Researcher: The binder covers a patch of strands and loops on a cupin domain-containing protein from Sphingomonadales.

The target sequence is MTIVCFGSLDPAGVDAGPASDRIVSGDPRATLWVYHESEDGRFSAGVWQCTPGRWRIACEEQEYCHILSGSGAVISSDGRRFSITAGDQFVVPSGFVGEWEVVETMKKNWVVMLP

The starting binder is SRKEAVRILERLFERLVEALEEELGGEEYREAYREMRRAFQALVVQVYRGQRPISVYLRQLERVFRRIVEEARRRR

Co-folded model of the target and the binder:
């Protein structure tokens, strides 16, 4: 068994963009790469990239995010805006309802725990 | 529910990797399986994020499978 380096694998990316009925503004286009998953599939880690836009989210997963580049915000359902930019690290807890906004094309490392 | 959607996606994954094993052997199959597994898990994450109907993810998984088989046939 060895460690998994994100730069050492070339995994298939998938379309991760929101459906049009969730988009608030822009034309966000996203790709998700998984570099690692646990044996039971509940823990996974990878990379995500998205072009500018704003869309509604309702998260069942718990997610740690580390923003590598770009800028934007997470907006809670009560309207509170949390600006995010390169270097920021945060957790989106399970059950979060709100919006994700990308202002400048954003790339992040992420870790997810599925329910 | 999203768990039910994941089970549907998983059933498709299982059928596709069975077909992949019939088409490929040995190390070629193992490499292709790893690629299919990564795509499948990425789509599972997307199901829990709830961004698109399940049919979008089913079609995407099928597309990955077809690319793998086509590439393998070119290499033979």

What does that surface offer?

Modeller: Hydrophobic strand residues such as Leu32 and Val34, a loop from Val14 to Ala19, and acidic Glu60, Glu61 and Glu63. All structures and binding effects here are computed, with none tested experimentally.

Researcher: The first trial puts leucine in place of Glu35 and threonine in place of Val45. These second-helix binder residues touch the target's Ala12 and Leu32, respectively. How does predicted affinity change?

Modeller: It falls, and no reliable bound arrangement emerges. A hydroxyl may suit Leu32 poorly, but this trial cannot separate the substitutions.

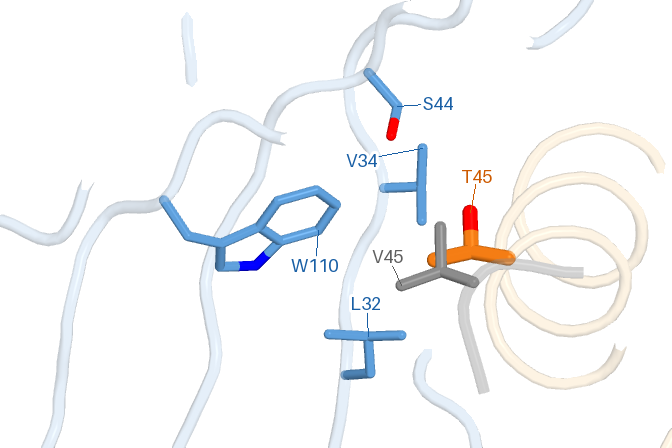
Threonine in place of Val45 near target Leu32 and Trp110, with the old side chain gray, the new orange and target residues blue. Dashes in these pictures mark polar contacts in a single prediction; some don't hold up in repeat predictions, and the text doesn't count them.

Researcher: Next come glutamine in place of Glu35, glutamate in place of Ala42, arginine in place of Gln51 and tyrosine in place of Arg52. On the target, Ala42 touches Val14 and Val34, Gln51 meets Pro18 and Ala19, and Arg52 binds Asp15 and Gly17. Would this hurt binding?

Modeller: Yes, it's predicted to hurt badly, leaving the placement uncertain. Charge beside the valines or loss of the Asp15 salt bridge could be responsible.

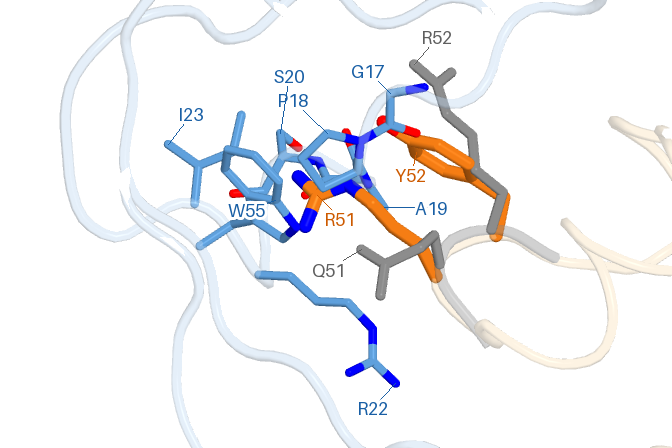
Arginine in place of Gln51 and tyrosine in place of Arg52, overlaid on the earlier pose near target Pro18, Ala19 and Arg22.

Researcher: What affinity change is expected from threonine in place of Val45 alone, against target Leu32?

Modeller: A large decrease, with no dependable docking. Threonine is about valine's size, so its polarity is the likely problem.

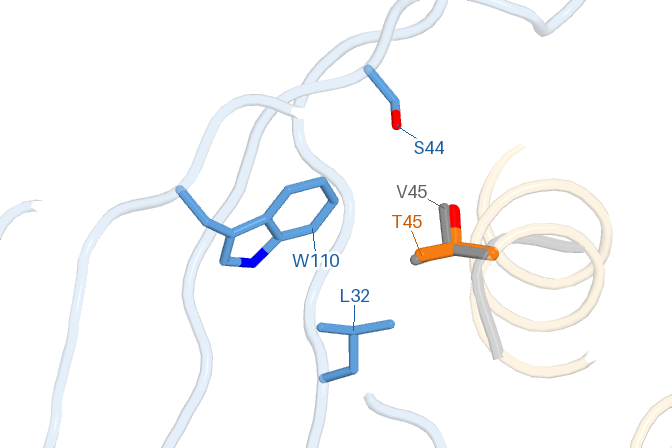
Threonine in place of Val45 near target Leu32, Ser44 and Trp110.

Researcher: In the binder's first helix, Arg2 forms a salt bridge with target Glu60 and a hydrogen bond to Ala58's backbone. What does isoleucine in place of Arg2 do?

Modeller: Predicted binding strength is essentially unaffected, so the starting design stays. Isoleucine keeps only the packing against Glu60. Relieving repulsion from target Arg22 may offset the lost bonds.

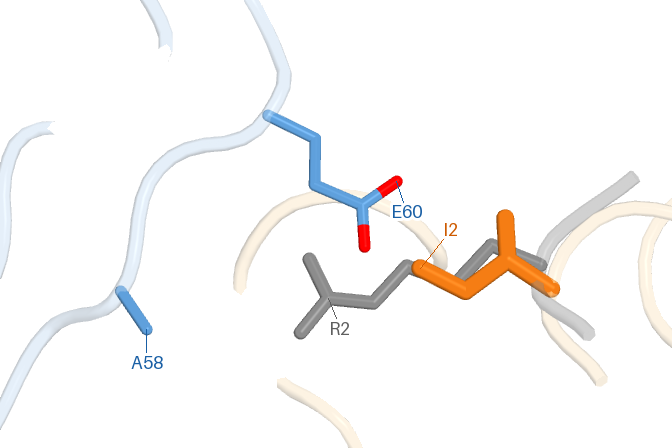
Isoleucine in place of Arg2 near target Ala58 and Glu60.

Researcher: Take glycine in place of Gln41 and valine in place of Ala42. Gln41 touches target Val34 and Glu37 and hydrogen-bonds to target Gly41, while Ala42 meets Val14 and Val34. Briefly, the effect?

Modeller: Expected to diminish binding greatly, with no trustworthy pose. Glycine removes a contacting side chain and may loosen the helix, while valine may crowd its neighbours.

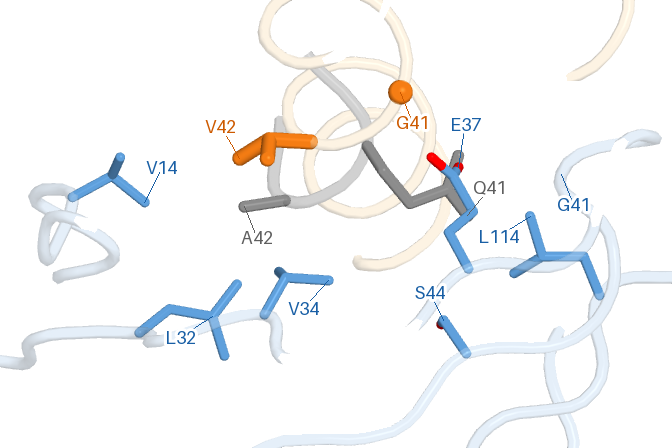
Glycine in place of Gln41 and valine in place of Ala42 near target Val14, Val34 and Glu37.

Researcher: Assess whether leucine in place of Gln51 and lysine in place of Arg52 damage binding. These binder loop residues lie along the target's Asp15 to Ala19.

Modeller: They don't; predicted binding improves greatly, making this the best design so far. Leu51 keeps the backbone hydrogen bond with Ala19. Lys52 retains the Asp15 salt bridge and Gly17 hydrogen bond, and adds packing against Pro18 and Ala19. The loops may fit together better, though neither substitution can be credited alone.

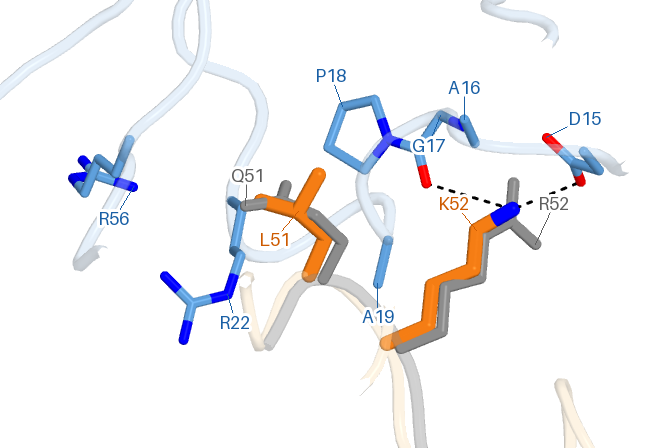
Leucine in place of Gln51 and lysine in place of Arg52 near target Asp15, Pro18 and Ala19.

Researcher: On that design, second-helix Arg49 forms salt bridges with target Glu61 and Glu63, near Lys108. Describe the change with asparagine in place of Arg49.

Modeller: Predicted affinity falls. Asparagine hydrogen-bonds to Glu61 but loses both salt bridges, and binder contacts with target Leu32 and Val34 slip. The cause may lie in that altered fit as much as in the charge.

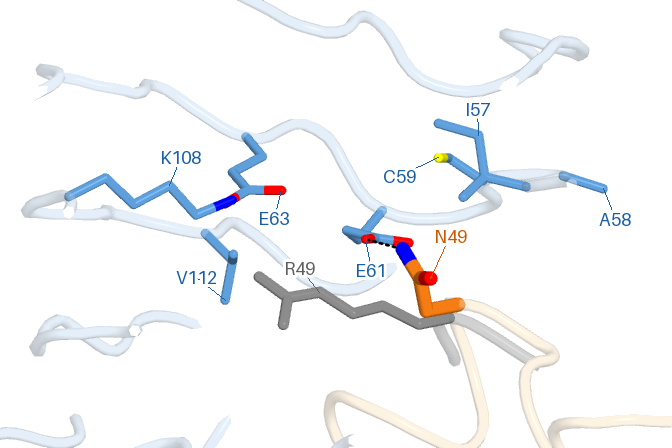
Asparagine in place of Arg49 near target Glu61, Glu63 and Lys108.

Researcher: Would lysine in place of Tyr57 and isoleucine in place of Arg67 hurt? These third-helix binder residues only graze target Asp15 and Ala12, respectively.

Modeller: Yes, they're predicted to hurt badly. Neither replacement holds a lasting target contact. Such marginal contacts hardly explain the drop, so the binder's own packing may be disturbed.

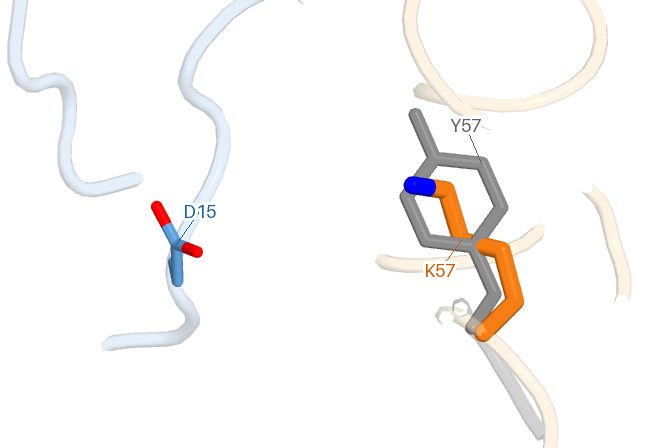
Lysine in place of Tyr57 near target Asp15.

Researcher: What affinity change is expected from isoleucine in place of Val45, which rests against target Leu32?

Modeller: An increase, and this becomes the best design so far. Isoleucine keeps Leu32 and reaches Trp110, although nearby contacts with target Val34 lapse. Its extra carbon probably fills this hydrophobic site better.

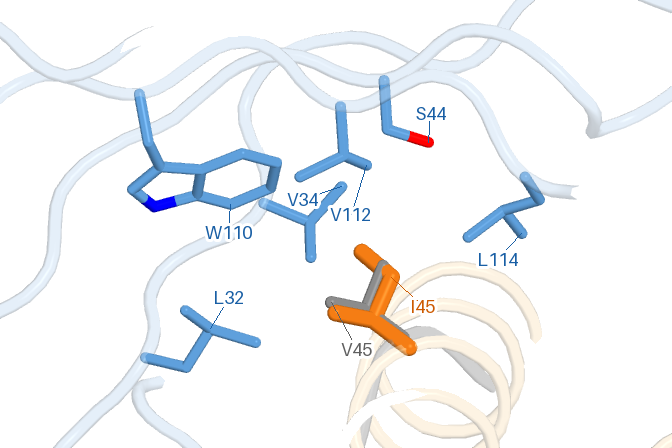
Isoleucine in place of Val45 near target Leu32, Trp110 and Val112.

Researcher: The binder's Gln60, in the third helix, now just brushes target Val14 and Asp15. Identify the impact of methionine in place of Gln60.

Modeller: Computed binding strength increases, so methionine is carried forward. It packs against Asp15, perhaps because a flexible nonpolar chain settles more easily onto that loop.

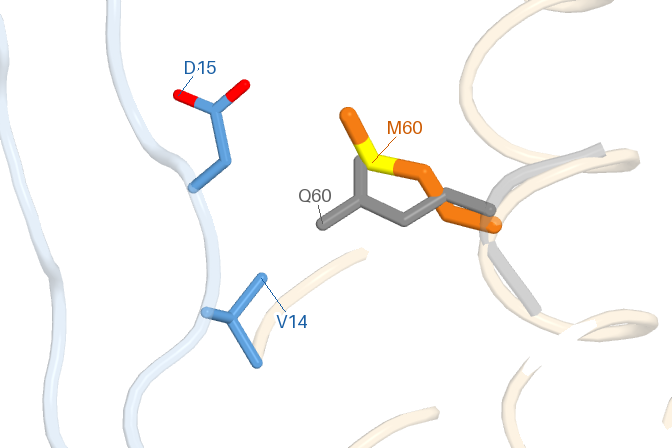
Methionine in place of Gln60 near target Val14 and Asp15.

Researcher: In short, what about serine in place of Arg49, which still pairs with target Glu61 and Glu63?

Modeller: Expected to have little effect, so arginine stays. Serine hydrogen-bonds to Glu61, suggesting the salt bridges are dispensable. The contacts don't explain why it fares better than asparagine did.

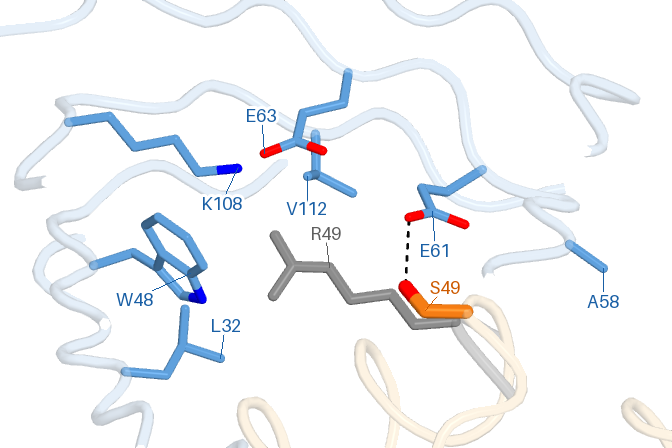
Serine in place of Arg49 near target Glu61 and Glu63.

Researcher: Now take phenylalanine in place of Tyr29, glutamine in place of Glu35, glutamine in place of Arg49 and isoleucine in place of Val64. Only Arg49 steadily touches the target, at those same glutamates. Does this damage binding?

Modeller: It doesn't; modelled binding improves, and all four join the best design so far. Gln49 hydrogen-bonds to Glu61 and packs against it, while the others make no persistent target contact. Glutamine may avoid repulsion from target Lys108, or the others may stabilize the binder.

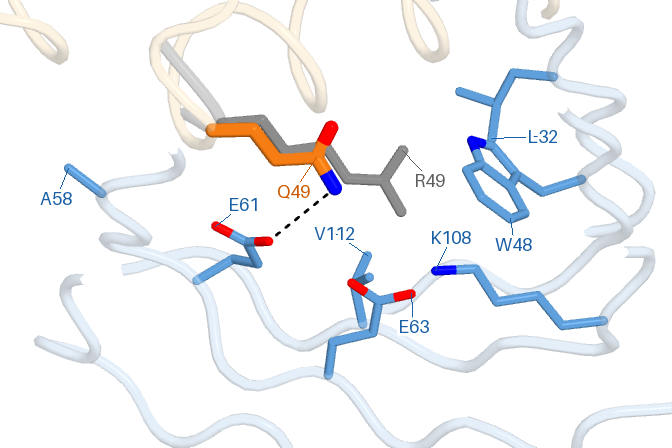
Glutamine in place of Arg49 near target Glu61, Glu63 and Lys108.

Researcher: How does affinity change with phenylalanine in place of Ala42 and valine in place of Lys52? Ala42 touches target Val14, and Lys52 engages Asp15, Gly17 and Ala19.

Modeller: Predicted affinity falls sharply, and the binder finds no convincing position. The ring may be too bulky, and valine cannot form a salt bridge. Either could be the cause.

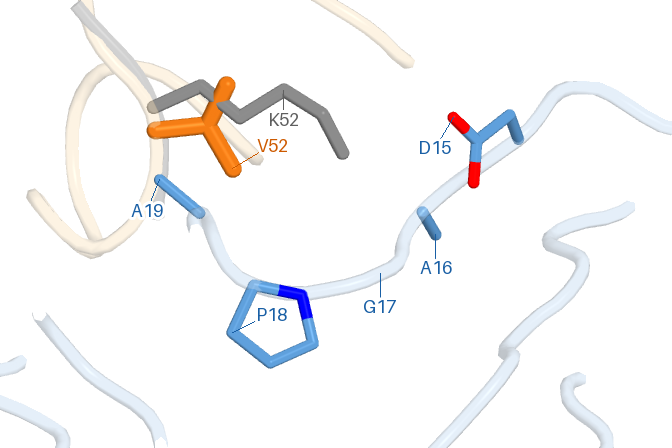
Valine in place of Lys52, overlaid on the earlier pose near target Asp15, Gly17 and Ala19.

Researcher: Would glutamate in place of Arg38 and tryptophan in place of Tyr48 hurt? From the second helix, Arg38 contacts target Pro11 and Val34's backbone, while Tyr48 meets Leu114, Pro115 and Glu60's backbone.

Modeller: Yes, they're predicted to hurt badly. The binder shifts, Glu38 has no stable partner, and Trp48 only skims target Arg22. Reversed charge, added bulk or both may dislodge the helix.

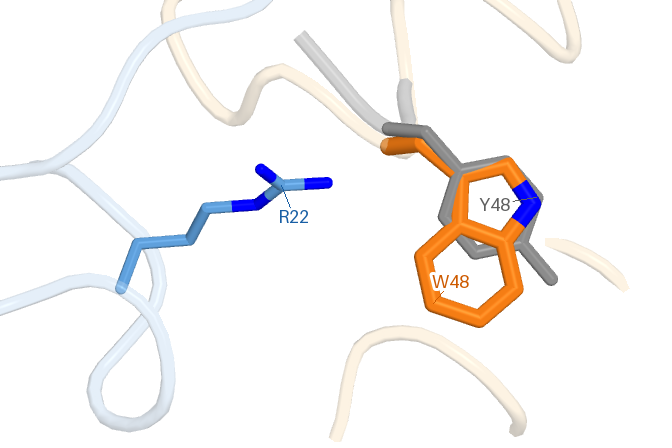
Tryptophan in place of Tyr48 near target Arg22, with the old binder overlaid on the new pose.

Researcher: What affinity change is expected from proline in place of Arg2, which still binds target Ala58 and Glu60?

Modeller: A decrease. Proline keeps only the packing against Glu60. Isoleucine lost the same bonds harmlessly, so proline's rigid backbone may be the difference.

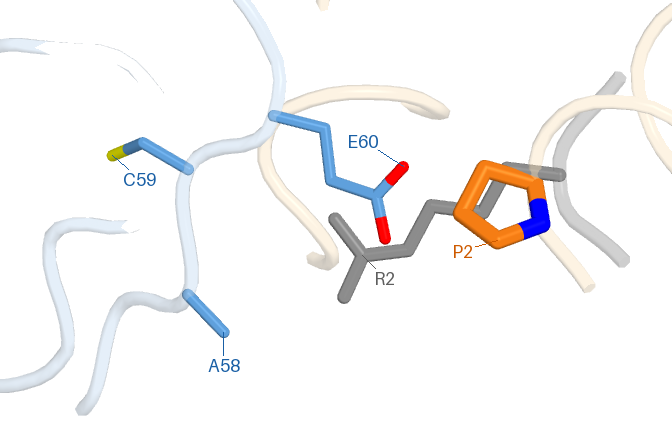
Proline in place of Arg2 near target Ala58 and Glu60.

Researcher: Leu51 lies against target Pro18 and shares a backbone hydrogen bond with Ala19. Identify the impact of valine in place of Leu51.

Modeller: Predicted binding strength decreases. Both contacts survive, so they don't explain it. Branching close to the backbone may strain the binder's loop.

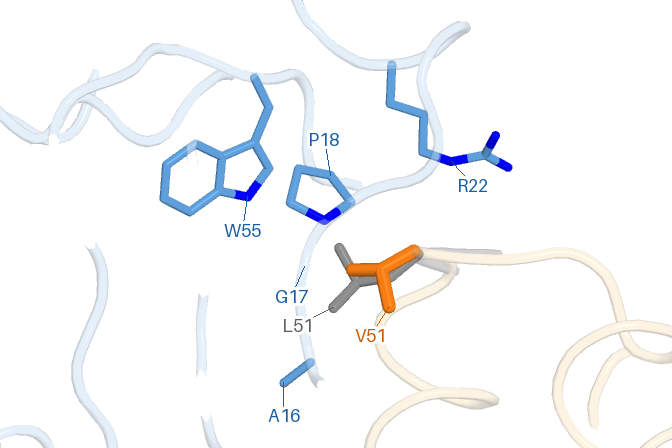
Valine in place of Leu51 near target Pro18, Arg22 and Trp55.

Researcher: Which design is best overall?

Modeller: The one with Phe29, Gln35, Ile45, Gln49, Leu51, Lys52, Met60 and Ile64. It is predicted to bind far better than the start, with a confidently modelled interface.

Its sequence is SRKEAVRILERLFERLVEALEEELGGEEFREAYRQMRRAFQALVIQVYQGLKPISVYLRMLERIFRRIVEEARRRR

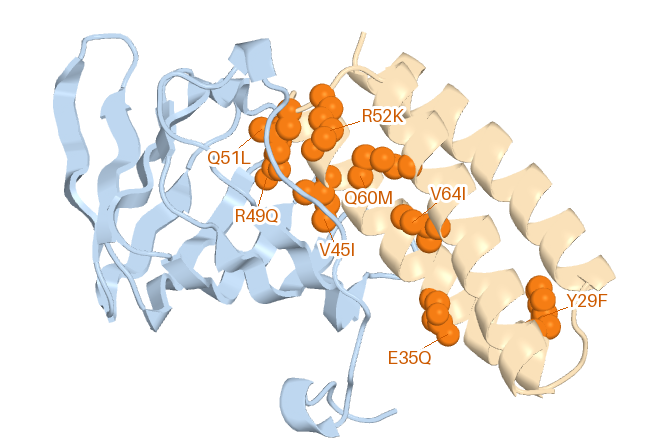
The final complex, with the target pale blue, the binder pale orange and side chains differing from the start as orange spheres.

Researcher: What does this target want from a binder?

Modeller: The predictions favor hydrophobic isoleucine at binder position 45, against target Trp110 and Val112. Along the target's loop, they favor leucine at 51 by Pro18, with positively charged lysine at 52 and methionine at 60 both meeting Asp15. Position 49 can be neutral, with glutamine bonding to Glu61.

They also favor keeping the binder's Arg38, Gln41, small Ala42 and Tyr48, along with Tyr57 and Arg67, although these were only changed in combinations. They weigh against threonine at 45, asparagine at 49, valine at 51 and proline at 2 and, less certainly, against bulk or charge at 42 and losing the positive charge at 52.